The target is an ArsR-type helix-turn-helix domain protein from the Desulfurobacteriaceae. Its binding site spans a helical surface, an adjoining pair of strands and nearby loops, and the binder is a helical miniprotein of 66 residues.

Target sequence: MKPQEFIEALRVLSDETRIRILKILEEGPAYLCQITAVLGFSPSTVSVHMKKLKQFGFVEDRKEGIKVLFNLSEPKNENLREILKSVLREAEEFPTVKGDRIKLKEATLDRVCPLGGEGEEEEG

Starting binder: SAEERKRARRERVIRAVEERGKKYGVPPAIVERLKERFLELIDRDDDEDQDYYIYSIIDYEMQQLQ

The binder's third helix lies across the site, with Y52 and Y53 against the target's strands around D61 and V68, and I57, Y60 and E61 around the target's P43. All structures and binding effects here are computed rather than measured, so they may be mistaken. Each trial mutates the best binder so far, the working design, which changes only when I say mutations are kept.

Trial 1 combines L41R and Y60M. L41, in the binder's second helix, rests on the target's S44, and Y60 on its C33 and P43. The variant is predicted to bind more tightly than the starting design, and both mutations are kept. R41 hydrogen-bonds to the target's S47, M60 extends the old contacts to L32 and T36, and the binder's E61 gains hydrogen bonds to S44. Arginine plausibly suits the serines and flexible methionine the largely nonpolar patch, but we cannot divide the credit.

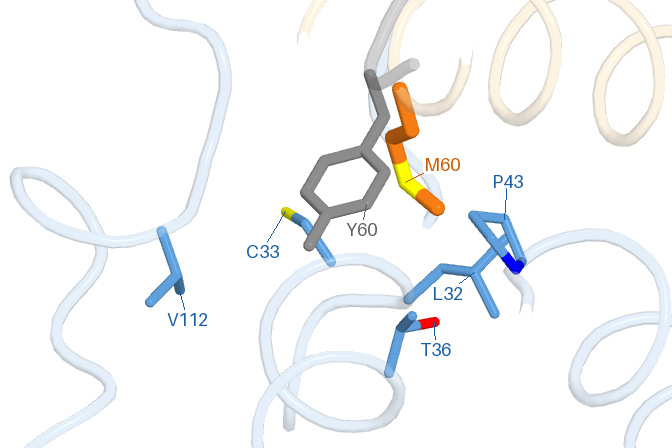
Y60M beside the target's L32, C33, T36 and P43, with the old side chain gray, the new one orange and target residues blue. Each close-up shows one of several predicted models, with close polar atoms joined by dashes; the discussion ignores those that don't recur across predictions.

Trial 2 is S56Y, at a third-helix serine that hydrogen-bonds to the backbone of the target's I66. It is predicted to yield a much looser binder. The variant cannot be placed on the target with confidence, probably because a ring will not fit where a small hydroxyl approaches the main chain.

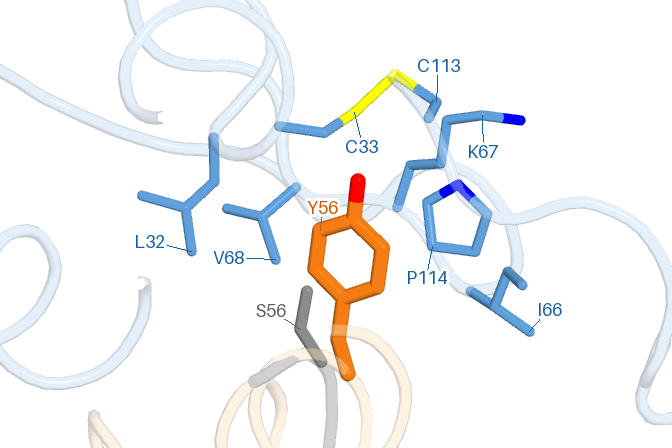
S56Y near the target's I66, K67 and V68.

Trial 3, E61I, replaces the glutamate that lies against the target's P43 and hydrogen-bonds to both the backbone and side chain of S44. Against the working design, the variant is expected to bind more weakly. Isoleucine still covers P43 but cannot make either hydrogen bond, which likely accounts for the loss.

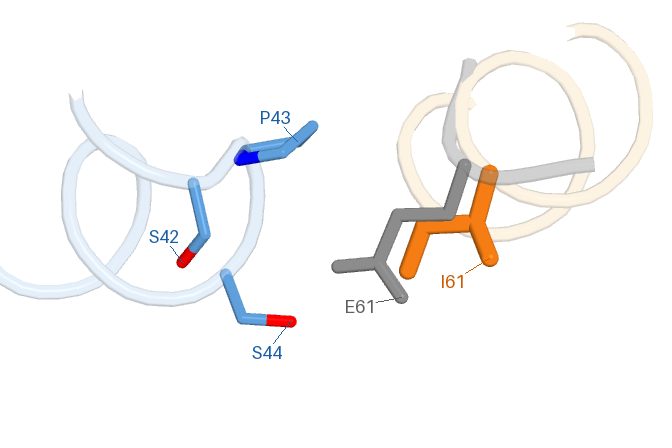
E61I with the target's S42, P43 and S44.

Trial 4 is R20T, in the first helix, where the arginine only grazes the target's I66. This variant is computed to bind more tightly, and T20 joins the working design. The threonine has no lasting contact with the target, so the contacts do not explain the gain.

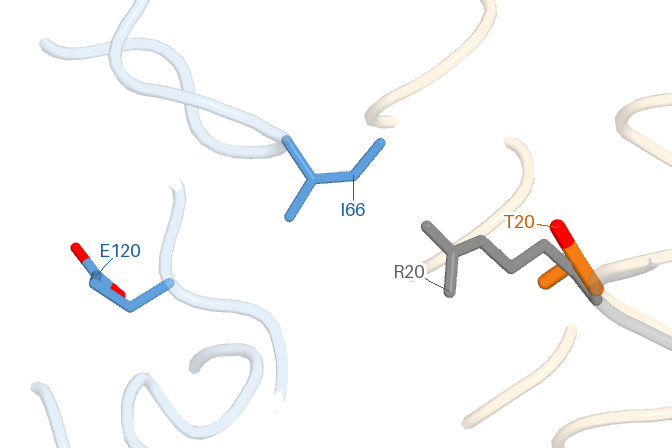
R20T with the target's I66 and E120.

Trial 5 pairs E61Y with Q64I, changing the glutamate bonded to the target's S44 and a glutamine one turn along that brushes P43. Together they yield a looser binder in the prediction. Y61 lies on P43 and S44 and keeps a hydrogen bond to the serine's side chain, but not to its backbone, while I64 makes no stable contact. Either mutation could be responsible.

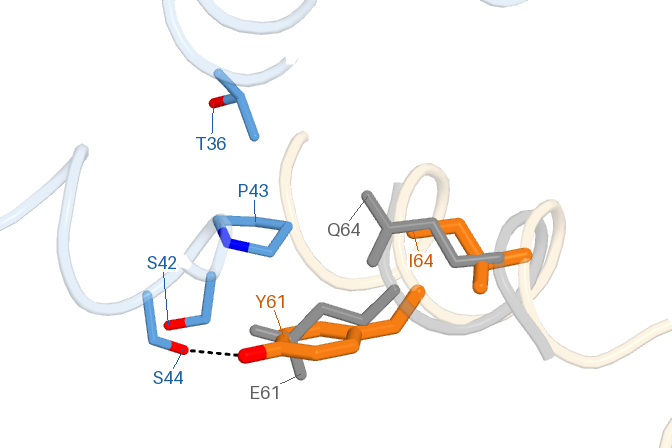
E61Y and Q64I near the target's T36, P43 and S44.

Trial 6 takes the same two residues beside the target's P43 and S44 and makes E61Q with Q64I. Compared with the working design, predicted binding is weaker. Q61 retains only the P43 contact, and I64 again finds no steady partner. Every replacement at 61 loses the bond to the S44 backbone, suggesting that a carboxylate is the better acceptor there, although Q64I clouds both paired trials.

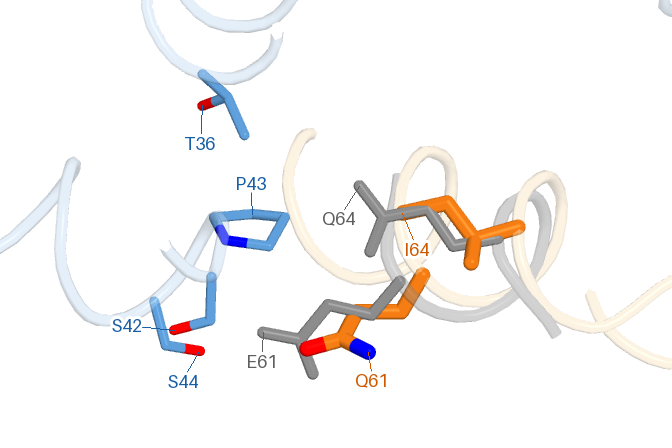
E61Q and Q64I near the target's T36, P43 and S44.

Trial 7 combines F38T in the second helix with Y55V in the third. F38 just reaches the target's S44, and Y55 its I66. The variant is expected to bind far less tightly. V55 settles against I66, but T38 has no steady contact, and the binder's R41, D45 and Y52 lose their polar links to S47, K51 and K54, respectively. Removing two aromatic rings may disturb how the binder's own helices sit together.

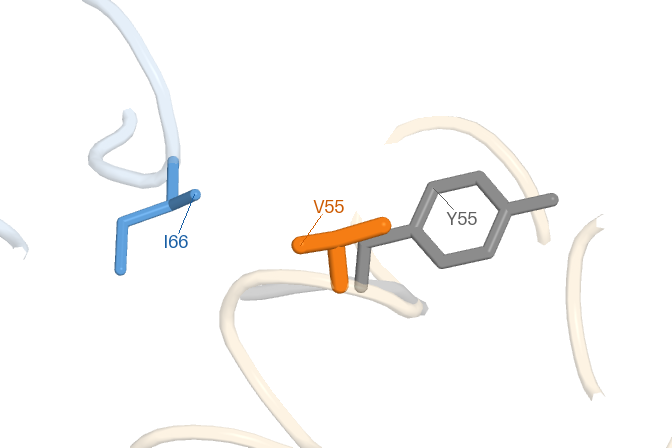
Y55V beside the target's I66.

Trial 8 is I57A, at a third-helix residue now pressed against the target's P43, S44 and S47. It is predicted to yield a tighter binder, and A57 is kept. Alanine touches only P43, but the binder's F38 now rests on S44 and its R41 on V48, so I suspect the smaller side chain lets the second helix seat better. The gain comes although the binder's R9 approaches the like-charged K51, Y52 loses its hydrogen bond to K54, and E61 loses its bond to the S44 side chain.

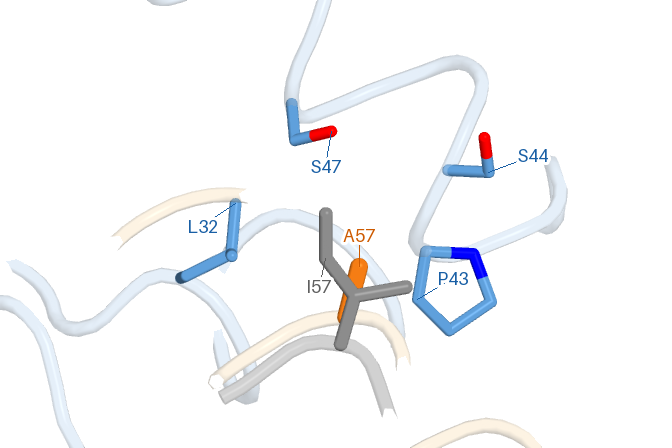
I57A with the target's L32, P43, S44 and S47.

Trial 9, Y53M, changes a third-helix tyrosine that nestles among the target's M50, K51, D61, V68 and F70 and hydrogen-bonds to D61. Set against the working design, the variant is computed to bind much more weakly. Methionine holds only K51 and F70, and the binder's Y52 regaining its bond to K54 does not compensate. The pocket seems to need the broad ring, its hydroxyl, or both.

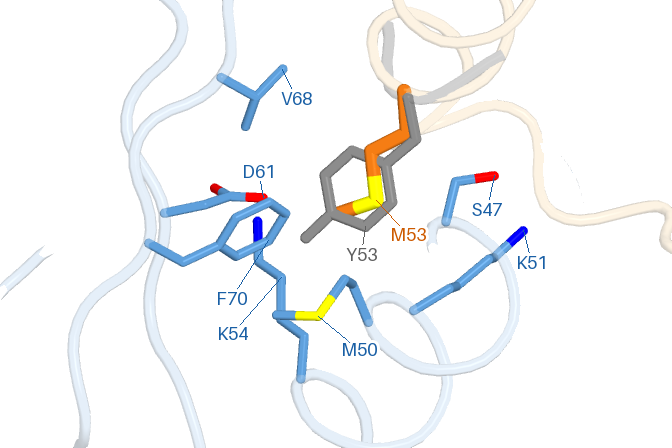
Y53M among the target's M50, K51, D61, V68 and F70.

Trial 10 is R41F. The arginine now hydrogen-bonds to the target's S47 and to the backbone and side chain of S44, and leans on V48. The variant is predicted to bind less tightly. Phenylalanine covers S44 and V48 but offers the serines no hydrogen bonds. Although neighbouring contacts shift too, this suggests that the position rewards polar reach over hydrophobic bulk.

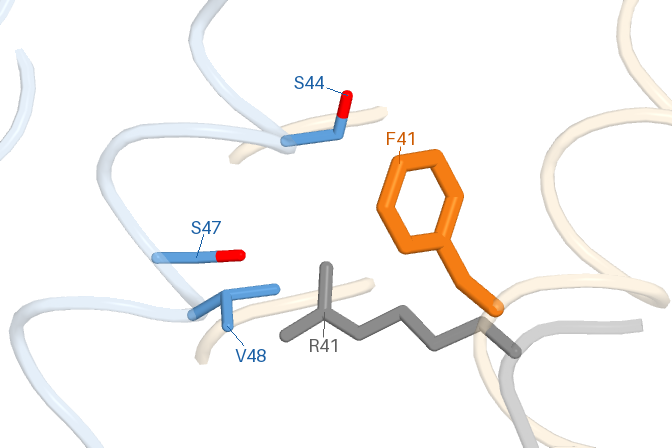
R41F with the target's S44, S47 and V48.

Trial 11, Y53H, returns to the tyrosine that fills the pocket by the target's F70 and bonds to D61. The predicted result is a far looser binder, with no reliable binding arrangement. Histidine is aromatic and can donate a hydrogen bond, but is probably too short and polar to fill the pocket and reach D61.

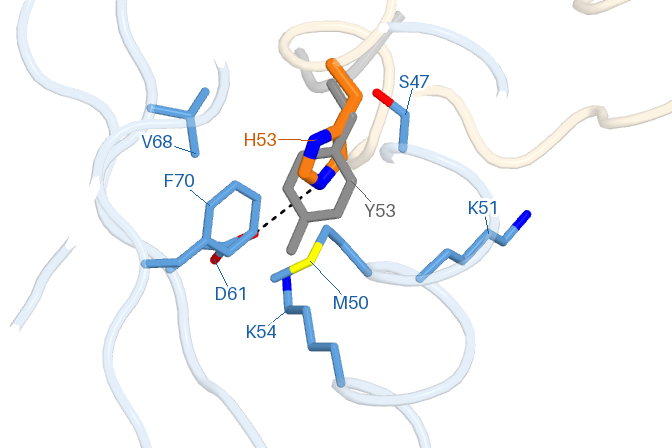
Y53H among the target's M50, K51, D61, V68 and F70.

Trial 12 is D45E, in the loop after the binder's second helix, where the aspartate forms a salt bridge with the target's K51. Beside the working design, the variant is expected to bind much more weakly. The salt bridge survives, and the binder's Y52 and Y53 even add contacts, so the interface does not explain this. Perhaps the shorter aspartate helps shape the loop.

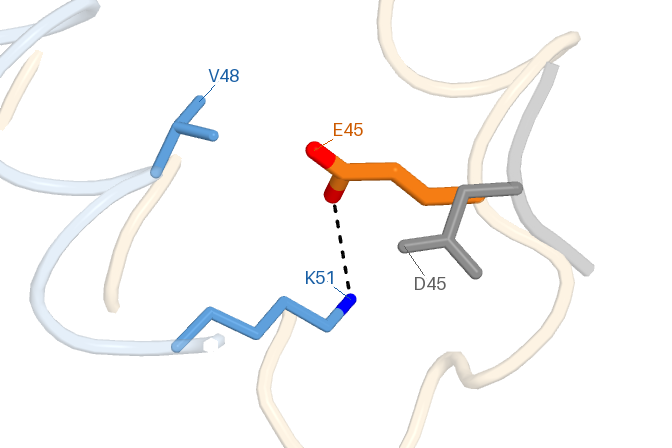
D45E with the target's V48 and K51.

Trial 13 is R37L, at a second-helix arginine that skims the target's S44. The variant is predicted to bind about as tightly as the working design, and it is not kept. Leucine skims S44 just as lightly, and the binder's R41 adds some packing against S47. This peripheral position appears to tolerate either side chain.

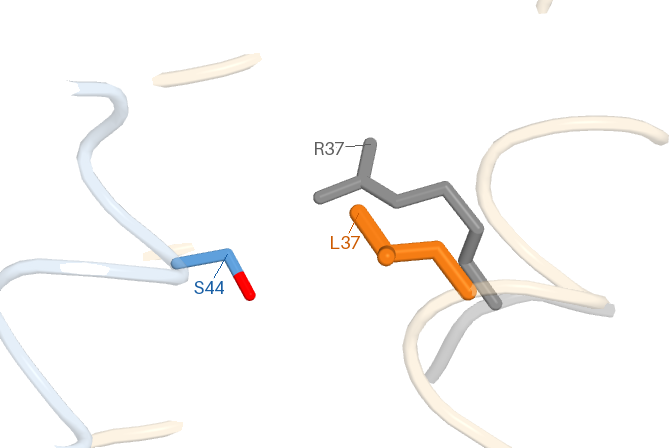
R37L near the target's S44.

Trial 14 combines F38E and Y55F. The binder's F38 now rests on the target's S44, while Y55 lightly touches I66. The pair is predicted to yield a looser binder. E38 scarcely reaches S44, F55 behaves much like the tyrosine, and the binder's Q64 loses a contact it had formed with P43. I suspect the lost ring at 38, though this trial does not isolate it.

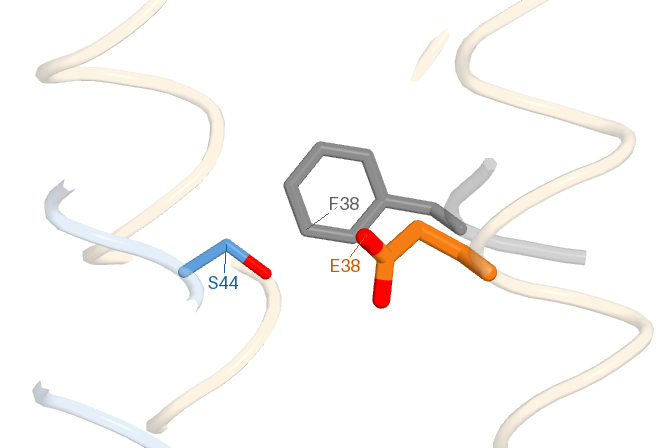
F38E beside the target's S44.

Trial 15 makes F38V alone, changing that same ring against the target's S44. Relative to the working design, modelled binding is far weaker, and no dependable complex emerges. Being hydrophobic is apparently not enough. Every variant lacking F38 fares worse, consistent with its ring supporting the binder's fold as well as the interface.

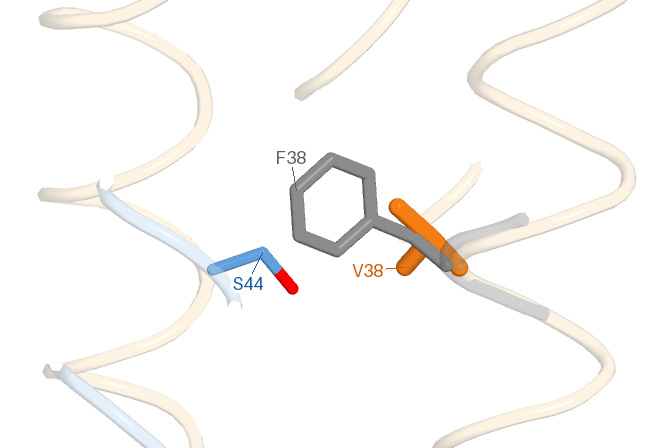
F38V near the target's S44, with the variant laid onto the earlier design's pose.

Trial 16 is A57F, where the binder's alanine sits against the target's P43. The variant is expected to bind much less tightly. Its placement on the target becomes uncertain. Alanine ahead of isoleucine, and phenylalanine far behind, is the order we would expect for a cramped space.

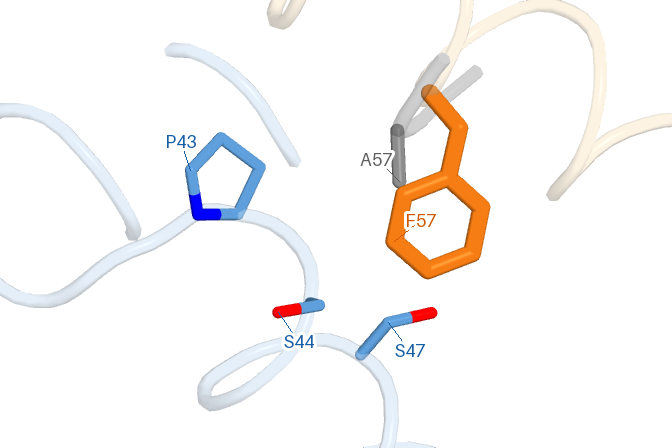
A57F with the target's P43, S44 and S47.

Trial 17, K23Y, changes a first-helix lysine that has no persistent contact with the target. It is computed to yield a much looser binder. The tyrosine makes no such contact either, and the binder's Y52 and Y53 gain contacts, so the interface offers no explanation. An effect on the binder's own structure is possible.

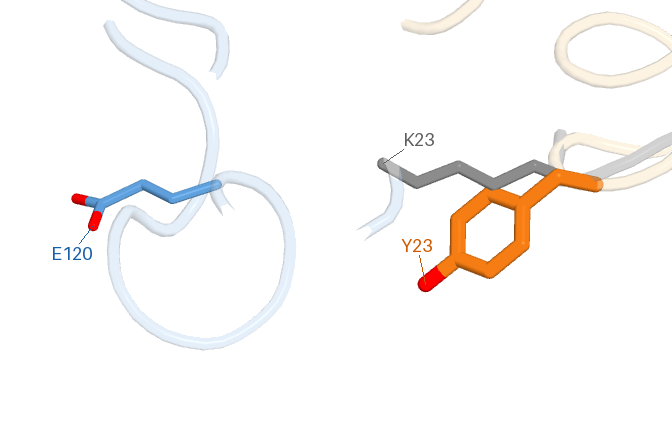
K23Y with the target's E120.

Trial 18 is M60K, at the third-helix methionine covering the target's L32, C33 and P43. Versus the working design, the variant is predicted to bind far more weakly, and it finds no convincing position on the target. Lysine is similarly long and flexible, but would presumably bury a charge on a nonpolar patch that accommodates both methionine and tyrosine.

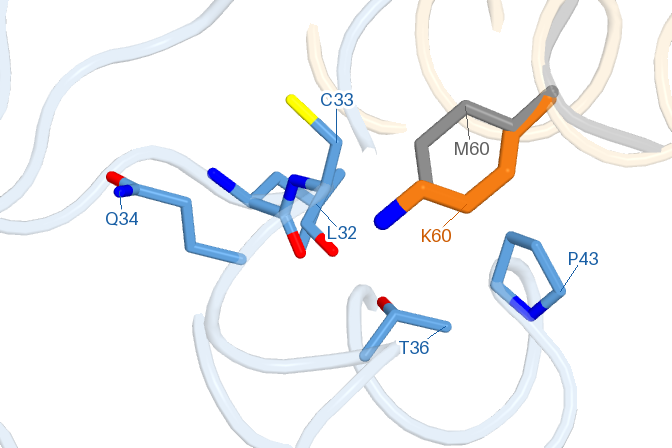
M60K near the target's L32, C33 and P43, with the variant laid onto the earlier design's pose.

Trial 19 pairs D47V with Q63F. The binder's loop residue D47 lies against the target's K51 and hydrogen-bonds to it through its own backbone, while Q63, in the third helix, grazes P114. The variant is computed to bind less tightly. It docks differently, with F63 on the target's P43 and S44 and V47 out of steady contact. Either the lost hold on K51 or the new ring could drive the shift.

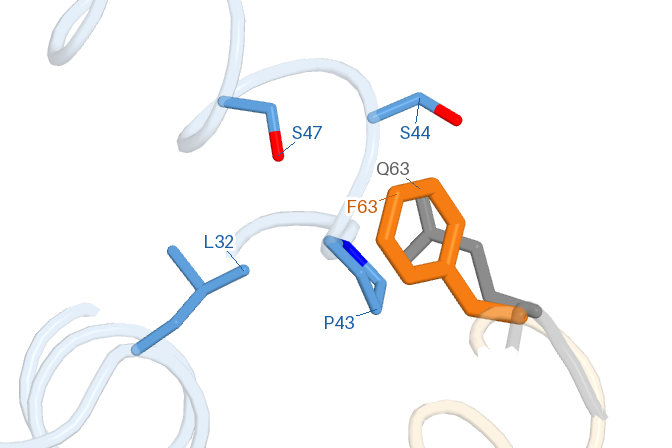
Q63F with the target's L32, P43, S44 and S47, with the old binder laid onto the new pose.

The best design overall is therefore the one from trial 8, carrying R20T, L41R, I57A and Y60M. It is predicted to bind far better than the start, with a confidently modelled interface.

Final binder: SAEERKRARRERVIRAVEETGKKYGVPPAIVERLKERFLERIDRDDDEDQDYYIYSAIDMEMQQLQ

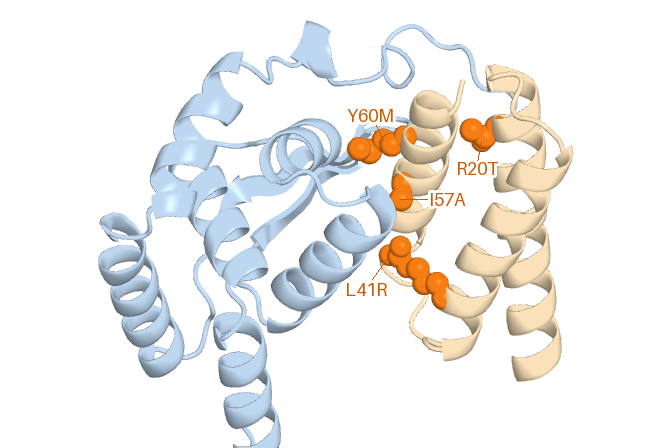
The final complex, with the target pale blue, the binder pale orange and the side chains that differ from the start as orange spheres.

For this target, the predictions favor a binder with tyrosine at 53, filling the pocket by the target's M50, V68 and F70 and bonding to D61. The binder's Y52 lies alongside, though it is never tested. Positions 56 and 57 should stay small, with serine against the target's I66 backbone and alanine against P43, and position 60 needs an uncharged, hydrophobic side chain such as methionine over L32 and C33. Around the target's S44 and S47, the favored partners are arginine at 41 and glutamate at 61 for hydrogen bonding, with phenylalanine at 38. The target's K51 is met by the binder's loop aspartates at 45 and 47, and at 45 even glutamate is a poor substitute.

The predictions argue against large rings at 56 or 57, a positive charge at 60, smaller residues at 38 or 53, and trading the hydrogen bonds at 41 or 61 for hydrophobic contact. They also favor threonine at 20 and lysine over tyrosine at 23, so positions away from the interface should not be assumed free to change.